# Fitting a nanobody to the DM10 domain of nucleoside diphosphate kinase homolog 7

How does a binder grip a surface where oily and charged side chains sit side by side? Covering the oily ones tends to help, but taking water away from a charge is costly unless a polar partner replaces it. That is the problem a nanobody faces on the DM10 domain of human nucleoside diphosphate kinase homolog 7.

The target: HSERFVFIAEWYDPNASLLRRYELLFYPGDGSVEMHDVKNHRTFLKRTKYDNLHLEDLFIGNKVNVFSRQLVLIDYGDQYTARQLGSRK

The starting nanobody: EVQLVESGGGVVQPGGSLRLSCAASGFIVRYSNLYWYRQAAGIERELIASITFEGAIKYVDSVKGRFTISRDNSENTMYLQMNSLRAEDTGLYYCAKRYGGLNILWDSLTDDNVVWGQGTLVTVSS

Predicted structure:
């Protein structure tokens, strides 16, 4: 029903000294975000509106902040996203 | 653009060796779940080897001990070293990338989150 984009994001967890991976979902229609833990296939952040992330921020290699976590976008999370956003500057 | 290009196929005698390459562009091999498949004439594509972004490696029993998957992150390339080749190894060999965090199990990859290369032909004959 609503378009969404999915990225693989890494967060360095300083308490565990580990890189953690999430699927970061962005819904441009209402500016909401959602995060899933990649390893455990569990919701990490339920879908919620988040005004400080915009479509222009979503490209491979960029650092984005989601609720006090700095994430690095390291890959697309599905083929739809790769096709739609893969030619962006 | 996301692309996978296989190379290194050819004709080899039984007992021989080949090294296949899968050159990747548009994504980073180090961060990816990557797979080798093969397809013999008249049958469906078969998963034969996989490497996860964490580095976990699995093989199907028929190639275990003979084939070695590896990657070179500086070359953004995955490899399949094939030793002790047999006639039944003849086929078209594909590399593939899967998006998402799905488990690497020995089931068929049929979802639309898989990107395929075009394949490289391996023929094992005397």
């Amino acid at each position: 029903h609503s378009e969404r984009f999915v990225f693989i994001a890494e967060w360095y967890d300083p308490n565990a000294s580990l890189l953690r991976r999430y699927e970061l979902l962005f819904y441009p229609g209402d500016g909401s975000v959602e995060m899933h833990d990649v390893k455990n296939h569990r919701t990490f952040l339920k879908r919620t509106k988040y005004d400080n992330l915009h479509l222009e921020d979503l490209f491979i290699g960029n650092k984005v902040n989601v609720f006090s976590r700095q994430l690095v976008l390291i890959d697309y999370g599905d083929q739809y996203t790769a096709r739609q956003l893969g030619s962006r500057k | 653009e996301v692309q996978l290009v296989e190379s290194g196929g050819g004709v080899v005698q039984p007992g021989g060796s080949l090294r296949l390459s899968c050159a990747a562009s548009g994504f980073i091999v180090r961060y990816s779940n990557l797979y080798w498949y093969r397809q013999a004439a008249g049958i469906e594509r078969e998963l034969i080897a996989s490497i996860t972004f964490e580095g976990a490696i699995k093989y199907v029993d028929s190639v275990k001990g003979r084939f070695t998957i590896s990657r070179d992150n500086s070359e953004n390339t995955m490899y399949l070293q094939m030793n002790s080749l047999r006639a039944e190894d003849t086929g078209l060999y594909y590399c593939a990338k899967r998006y998402g965090g799905l488990n690497i199990l020995w089931d068929s990859l049929t979802d639309d989150n898989v990107v395929w290369g075009q394949g490289t032909l391996v023929t094992v004959s005397s």

Every structure and binding effect here, however plausible, is computed rather than measured. Each candidate is built on and compared with the best design so far, the incumbent. Numbering is sequential along each chain, with no antibody scheme, and residues are the nanobody's unless marked as the target's.

## 1. N103Y

N103, in the CDR3 loop, has no steady target contact. Which binds more tightly, the N103Y candidate or the incumbent? Neither: they are predicted to be equivalent, so the starting design stays. The tyrosine rests against target V38, apparently to little benefit.

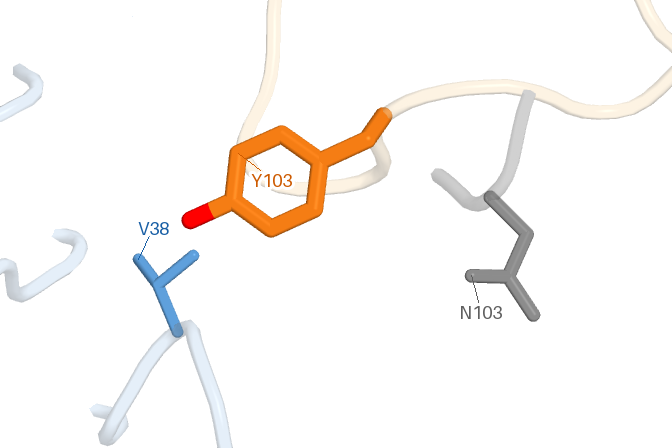
N103Y near target V38, with the old binder overlaid on the new pose, the old side chain gray, the new one orange and the target blue. In every panel, a dashed line is a polar contact in that particular model; the description keeps to bonds found in a majority of the models.

## 2. L102Y, N113K, V114F and V115H

In CDR3, L102 grazes target H41, while V114 and V115 graze target Q79. N113 lies against target D78 and hydrogen-bonds to the backbone of target Q79. Do these changes weaken or strengthen the grip? The predicted grip is essentially unchanged, and none is kept.

Y102 meets target V38 and the F114 backbone bonds to target Q79, but K113 makes no steady contact and D112 loses its bond to target Q79. Gains and losses may cancel.

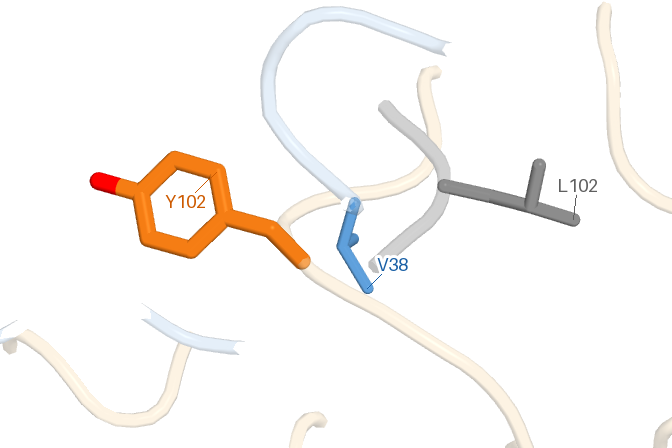
L102Y beside target V38, with the old binder overlaid on the new pose.

## 3. Y99E

Y99, in CDR3, nestles against target Y76, D78, Q79 and A82. Is glutamate here a good or bad idea? Bad: predicted binding drops sharply, and no reliable pose emerges. Trading a broad ring for a negative charge near target D75 and D78 probably costs packing and adds repulsion.

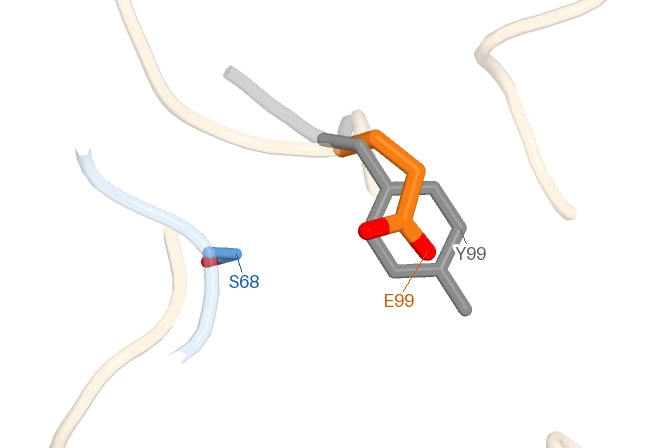
Y99E and target S68, with the old binder overlaid on the new pose.

## 4. Y99V

Valine offers a small, branched hydrocarbon in place of that same ring. Is its effect enhancing, neutral or detrimental? Detrimental to predicted affinity, so Y99 stays. The pose is uncertain, but valine is probably too short to cover the patch.

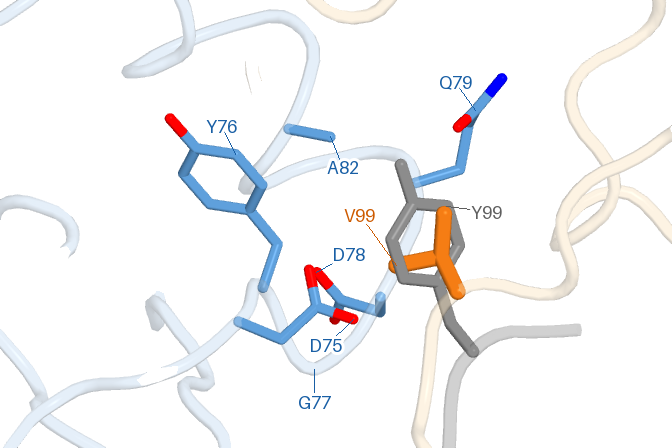
Y99V among target Y76, D78, Q79 and A82.

## 5. G100K

G100, next along CDR3, lightly brushes target E23 and G77. Should G100K bind worse than the incumbent, or at least as well? Worse, by prediction, and it is dropped. With no dependable pose, one can only suggest that the loop needs glycine's small size or flexibility.

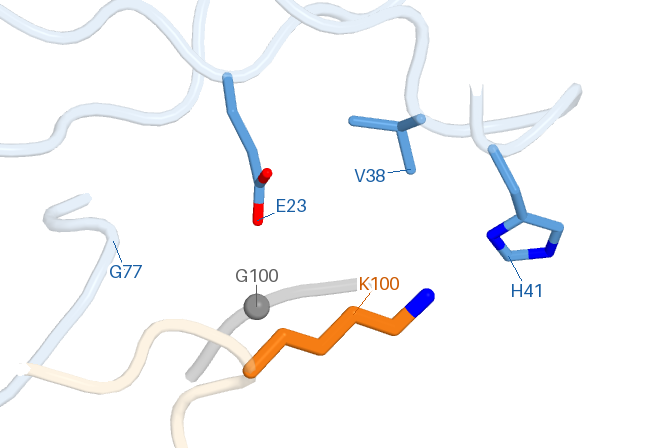
G100K with target E23, V38, H41 and G77.

## 6. Y99F

Y99F removes the hydroxyl from the ring lying against target Y76, D78, Q79 and A82. Would ordering it give a better binder? Yes, it is predicted to bind better, and it becomes the incumbent.

F99 keeps the same partners, and framework residue V2 now meets target Y76. Taken with glutamate and valine, this suggests that the patch suits an aromatic ring, and that burying the hydroxyl costs more than it returns.

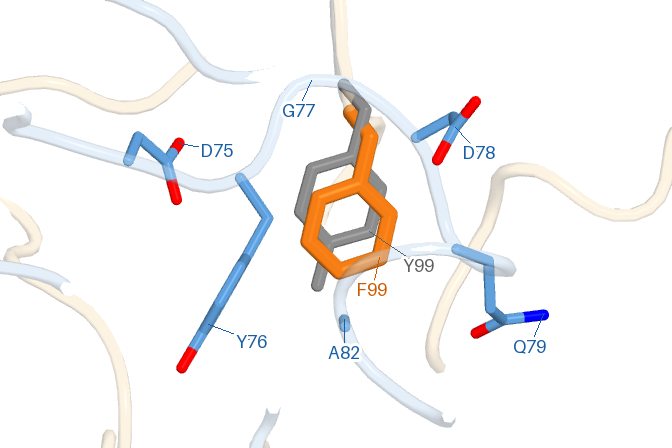
Y99F among target Y76, D78, Q79 and A82.

## 7. N113Q

N113 touches target D78 and bonds to the backbone of target Q79. Which holds tighter, the longer glutamine or the incumbent's asparagine? They come out level in the prediction, so N113 stays. Q113 keeps the hydrogen bond. L102 gains contacts with target V6 and E23 while G100 and D112 lose backbone bonds, perhaps an even trade.

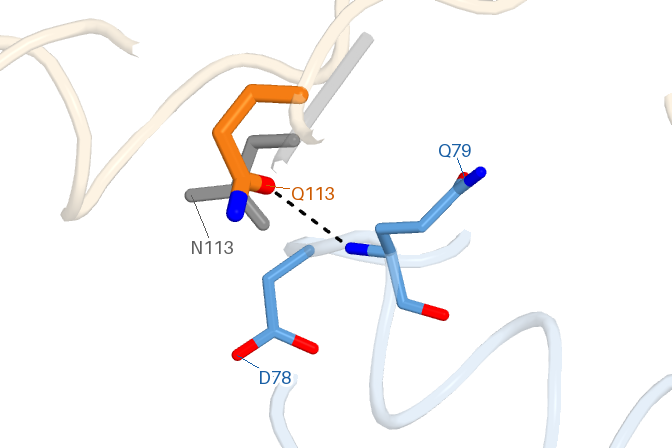
N113Q beside target D78 and Q79.

## 8. G26M, Y31L, G100Y and V114F

In CDR1, G26 skims target Y76, while Y31 rests on target R21 and I74 and has a backbone hydrogen bond to that arginine. In this incumbent, G100 bonds backbone to backbone with target G77, and V114 grazes target Q79. Does the set tighten or loosen the grip? It greatly loosens the predicted grip and is discarded.

No trustworthy pose results. Replacing G100 is a suspect, given G100K, but the blame cannot be assigned to one change.

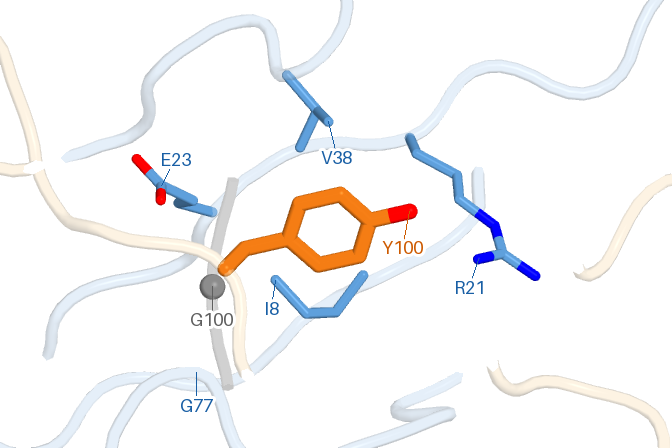
G100Y with target I8, R21, E23, V38 and G77.

## 9. F53W, D112S, V114T and V115T

F53, in CDR2, leans on target R21. The D112 backbone bonds to target Q79, which both valines brush. Good idea or bad? Neither, really: modelled binding holds steady, and the incumbent stays.

W53 and S112 preserve the old contacts, as a backbone bond need not depend on the side chain. T115 adds a hydrogen bond to target Q79, possibly offset by Y31 losing its bond to target R21.

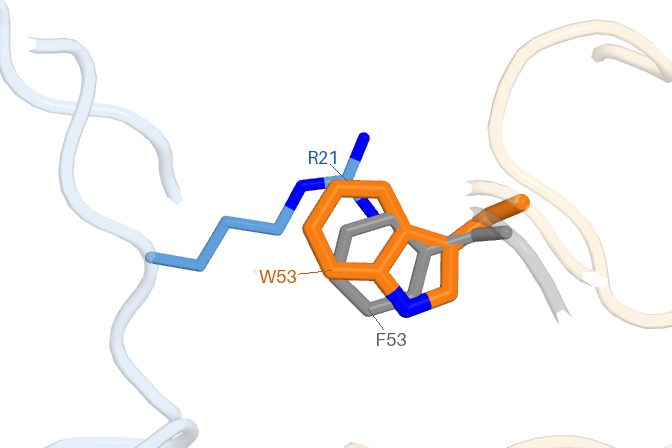
F53W beside target R21.

## 10. Y31W

Y31W enlarges the residue that touches target I74 and both touches and bonds to target R21. Does it enhance affinity, reduce it or leave it alone? It reduces predicted affinity, so Y31 stays.

W31 keeps only target I74. G100 also loses its bond to target G77, and N113 its contact with target D78, suggesting that the bulkier ring nudges the nanobody out of position.

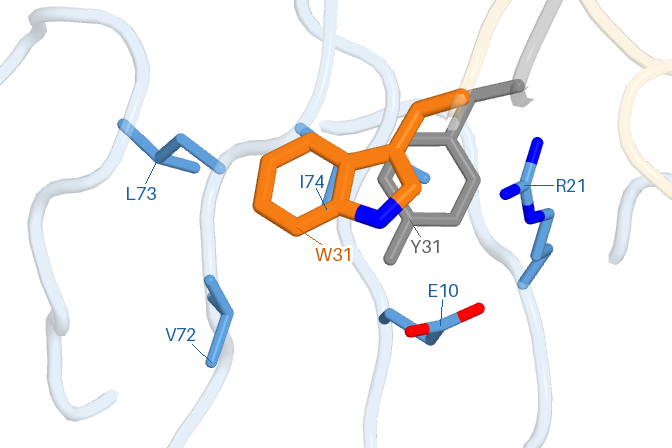
Y31W with target E10, R21, V72, L73 and I74.

## 11. F53Y

F53Y adds a hydroxyl to the ring resting on target R21. Should this candidate bind worse than the incumbent? No, it is expected to bind slightly better, and it takes over. The contacts are unchanged and do not explain the gain, though a more polar ring may suit a charged neighbor.

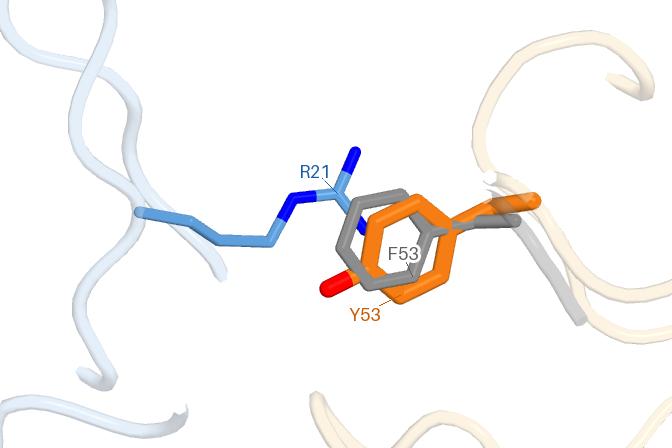
F53Y beside target R21.

## 12. L102R

L102 only skims target V38 and H41. Would ordering L102R improve on the incumbent? No, the prediction is an equivalent binder, and the change is set aside. The arginine lies against target H41 and hydrogen-bonds to it, which may merely replace bonds to water.

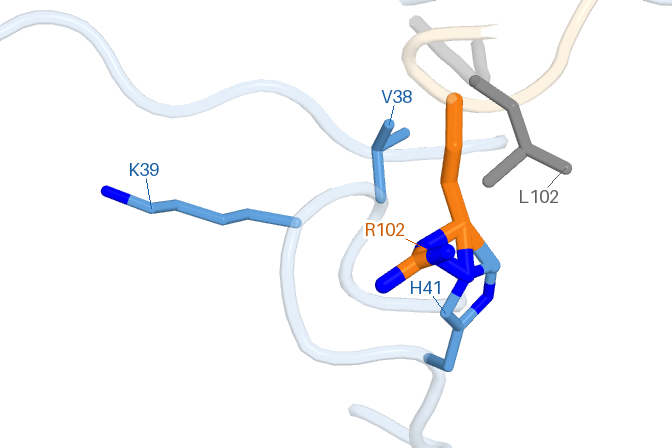
L102R near target V38, K39 and H41.

## 13. R98K, G101L, L102R and D111E

In CDR3, R98 and D111 have no steady target contact. G101 grazes target I8, E23 and V38, and L102 grazes target V38 and H41. Which binds more tightly, candidate or incumbent? Computed binding is about equal, so the incumbent stays.

L101 settles against target I8, R21, Y22 and V38, and E54 forms a salt bridge with target K39. However, Y31 and G100 lose backbone bonds and R30 approaches the like charge of target R21, plausibly erasing the benefit.

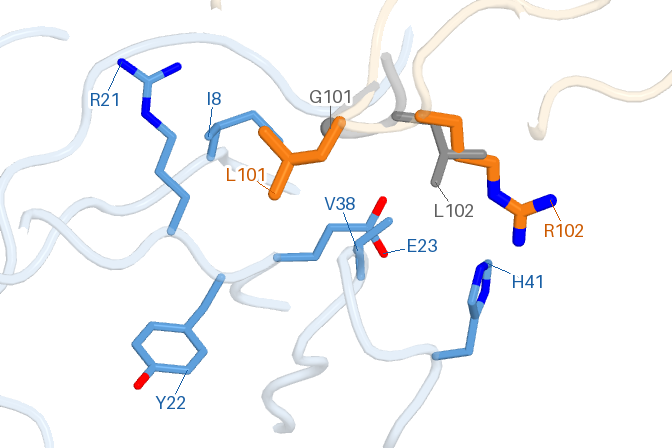
G101L and L102R with target I8, R21, Y22, E23, V38 and H41.

## 14. I28F, Y53V, K97Y and F99Y

I28, in CDR1, brushes target I60 and I74, and Y53 rests on target R21. In CDR3, K97 forms a salt bridge with target D75, and F99 covers target Y76, D78, Q79 and A82. Do these changes strengthen or weaken the hold? They weaken the predicted hold severely and are dropped.

The pose is unresolved. F99Y reverses an earlier gain, and removing the salt bridge and the CDR2 ring may add to the damage, though neither removal is tested alone.

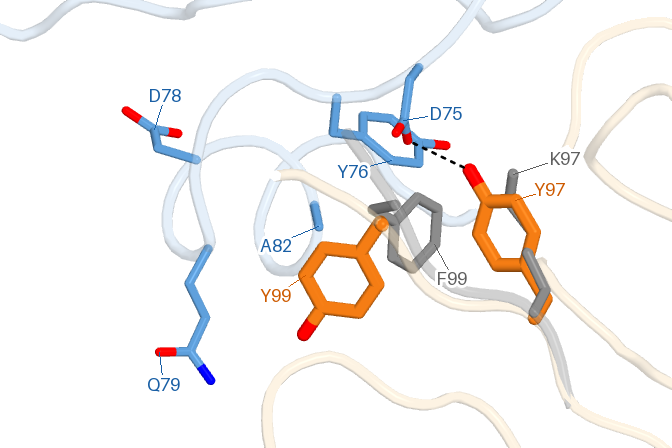
F99Y and K97Y near target D75, Y76, D78, Q79 and A82, with the old binder overlaid on the new pose.

## 15. G101I

G101 makes only glancing contact with target I8, E23 and V38. Is isoleucine a good or bad idea here? Bad: predicted binding falls, and the incumbent stays.

I101 presses on target E23 and V38, without leucine's packing against target I8. Branching next to the backbone may strain the loop, or the hydrocarbon may shield the target's glutamate from water.

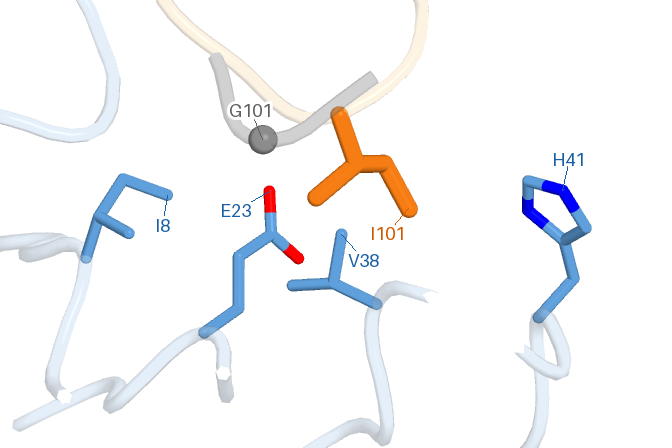
G101I with target I8, E23, V38 and H41.

## 16. G101L, L102R, L105F and W106A

G101 lightly touches target I8, E23 and V38, and L102 skims target V38 and H41. L105 and W106, also in CDR3, have no steady target contact. Is this combination enhancing, neutral or detrimental? Slightly enhancing for predicted affinity, and it becomes the incumbent.

L101 lies against target I8, R21 and V38. R102 touches target V38 and forms a salt bridge with target E23, while E54 pairs with target K39 and Y31 loses its backbone bond. Covering oily surface while pairing nearby charges may explain the gain. Yet candidate 13 also carries G101L and L102R and only ties, so the credit belongs to the whole set.

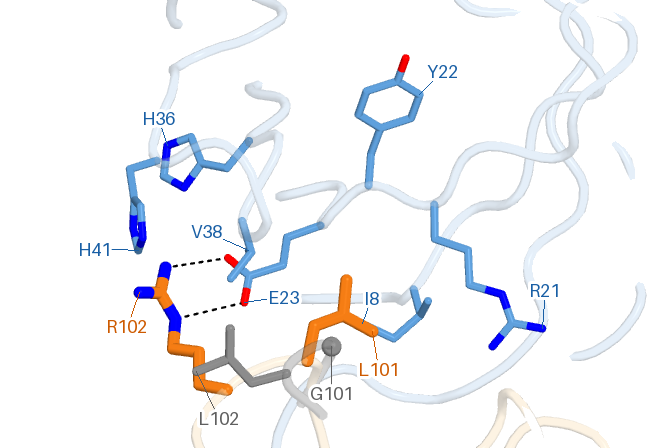
G101L and L102R with target I8, R21, Y22, E23, H36, V38 and H41.

## What this target wants

The best design overall is candidate 16, carrying F53Y, Y99F, G101L, L102R, L105F and W106A. It is predicted to bind far better than the start, with moderate confidence in its modelled interface.

Its sequence: EVQLVESGGGVVQPGGSLRLSCAASGFIVRYSNLYWYRQAAGIERELIASITYEGAIKYVDSVKGRFTISRDNSENTMYLQMNSLRAEDTGLYYCAKRFGLRNIFADSLTDDNVVWGQGTLVTVSS

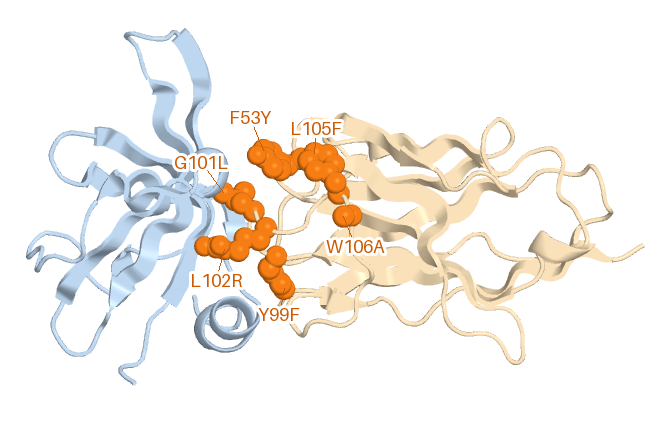
The whole final complex, with the target pale blue, the nanobody pale orange and side chains that differ from the start as orange spheres.

The predictions favor phenylalanine at 99 against target Y76, D78, Q79 and A82, with glycine beside it at 100. They prefer tyrosine to tryptophan at 31, on target I74, and narrowly prefer tyrosine to phenylalanine at 53, on target R21. Leucine at 101 and arginine at 102 are favored only as part of a combination.

Around this packing, the best model pairs K97, E54 and R102 with target D75, K39 and E23, respectively. Positions 112 and 113 hydrogen-bond to target Q79 but tolerate the substitutions tried. The predictions argue against an acidic or small side chain at 99, a large one at 100 and isoleucine at 101, and they give little reason to add a contact for its own sake.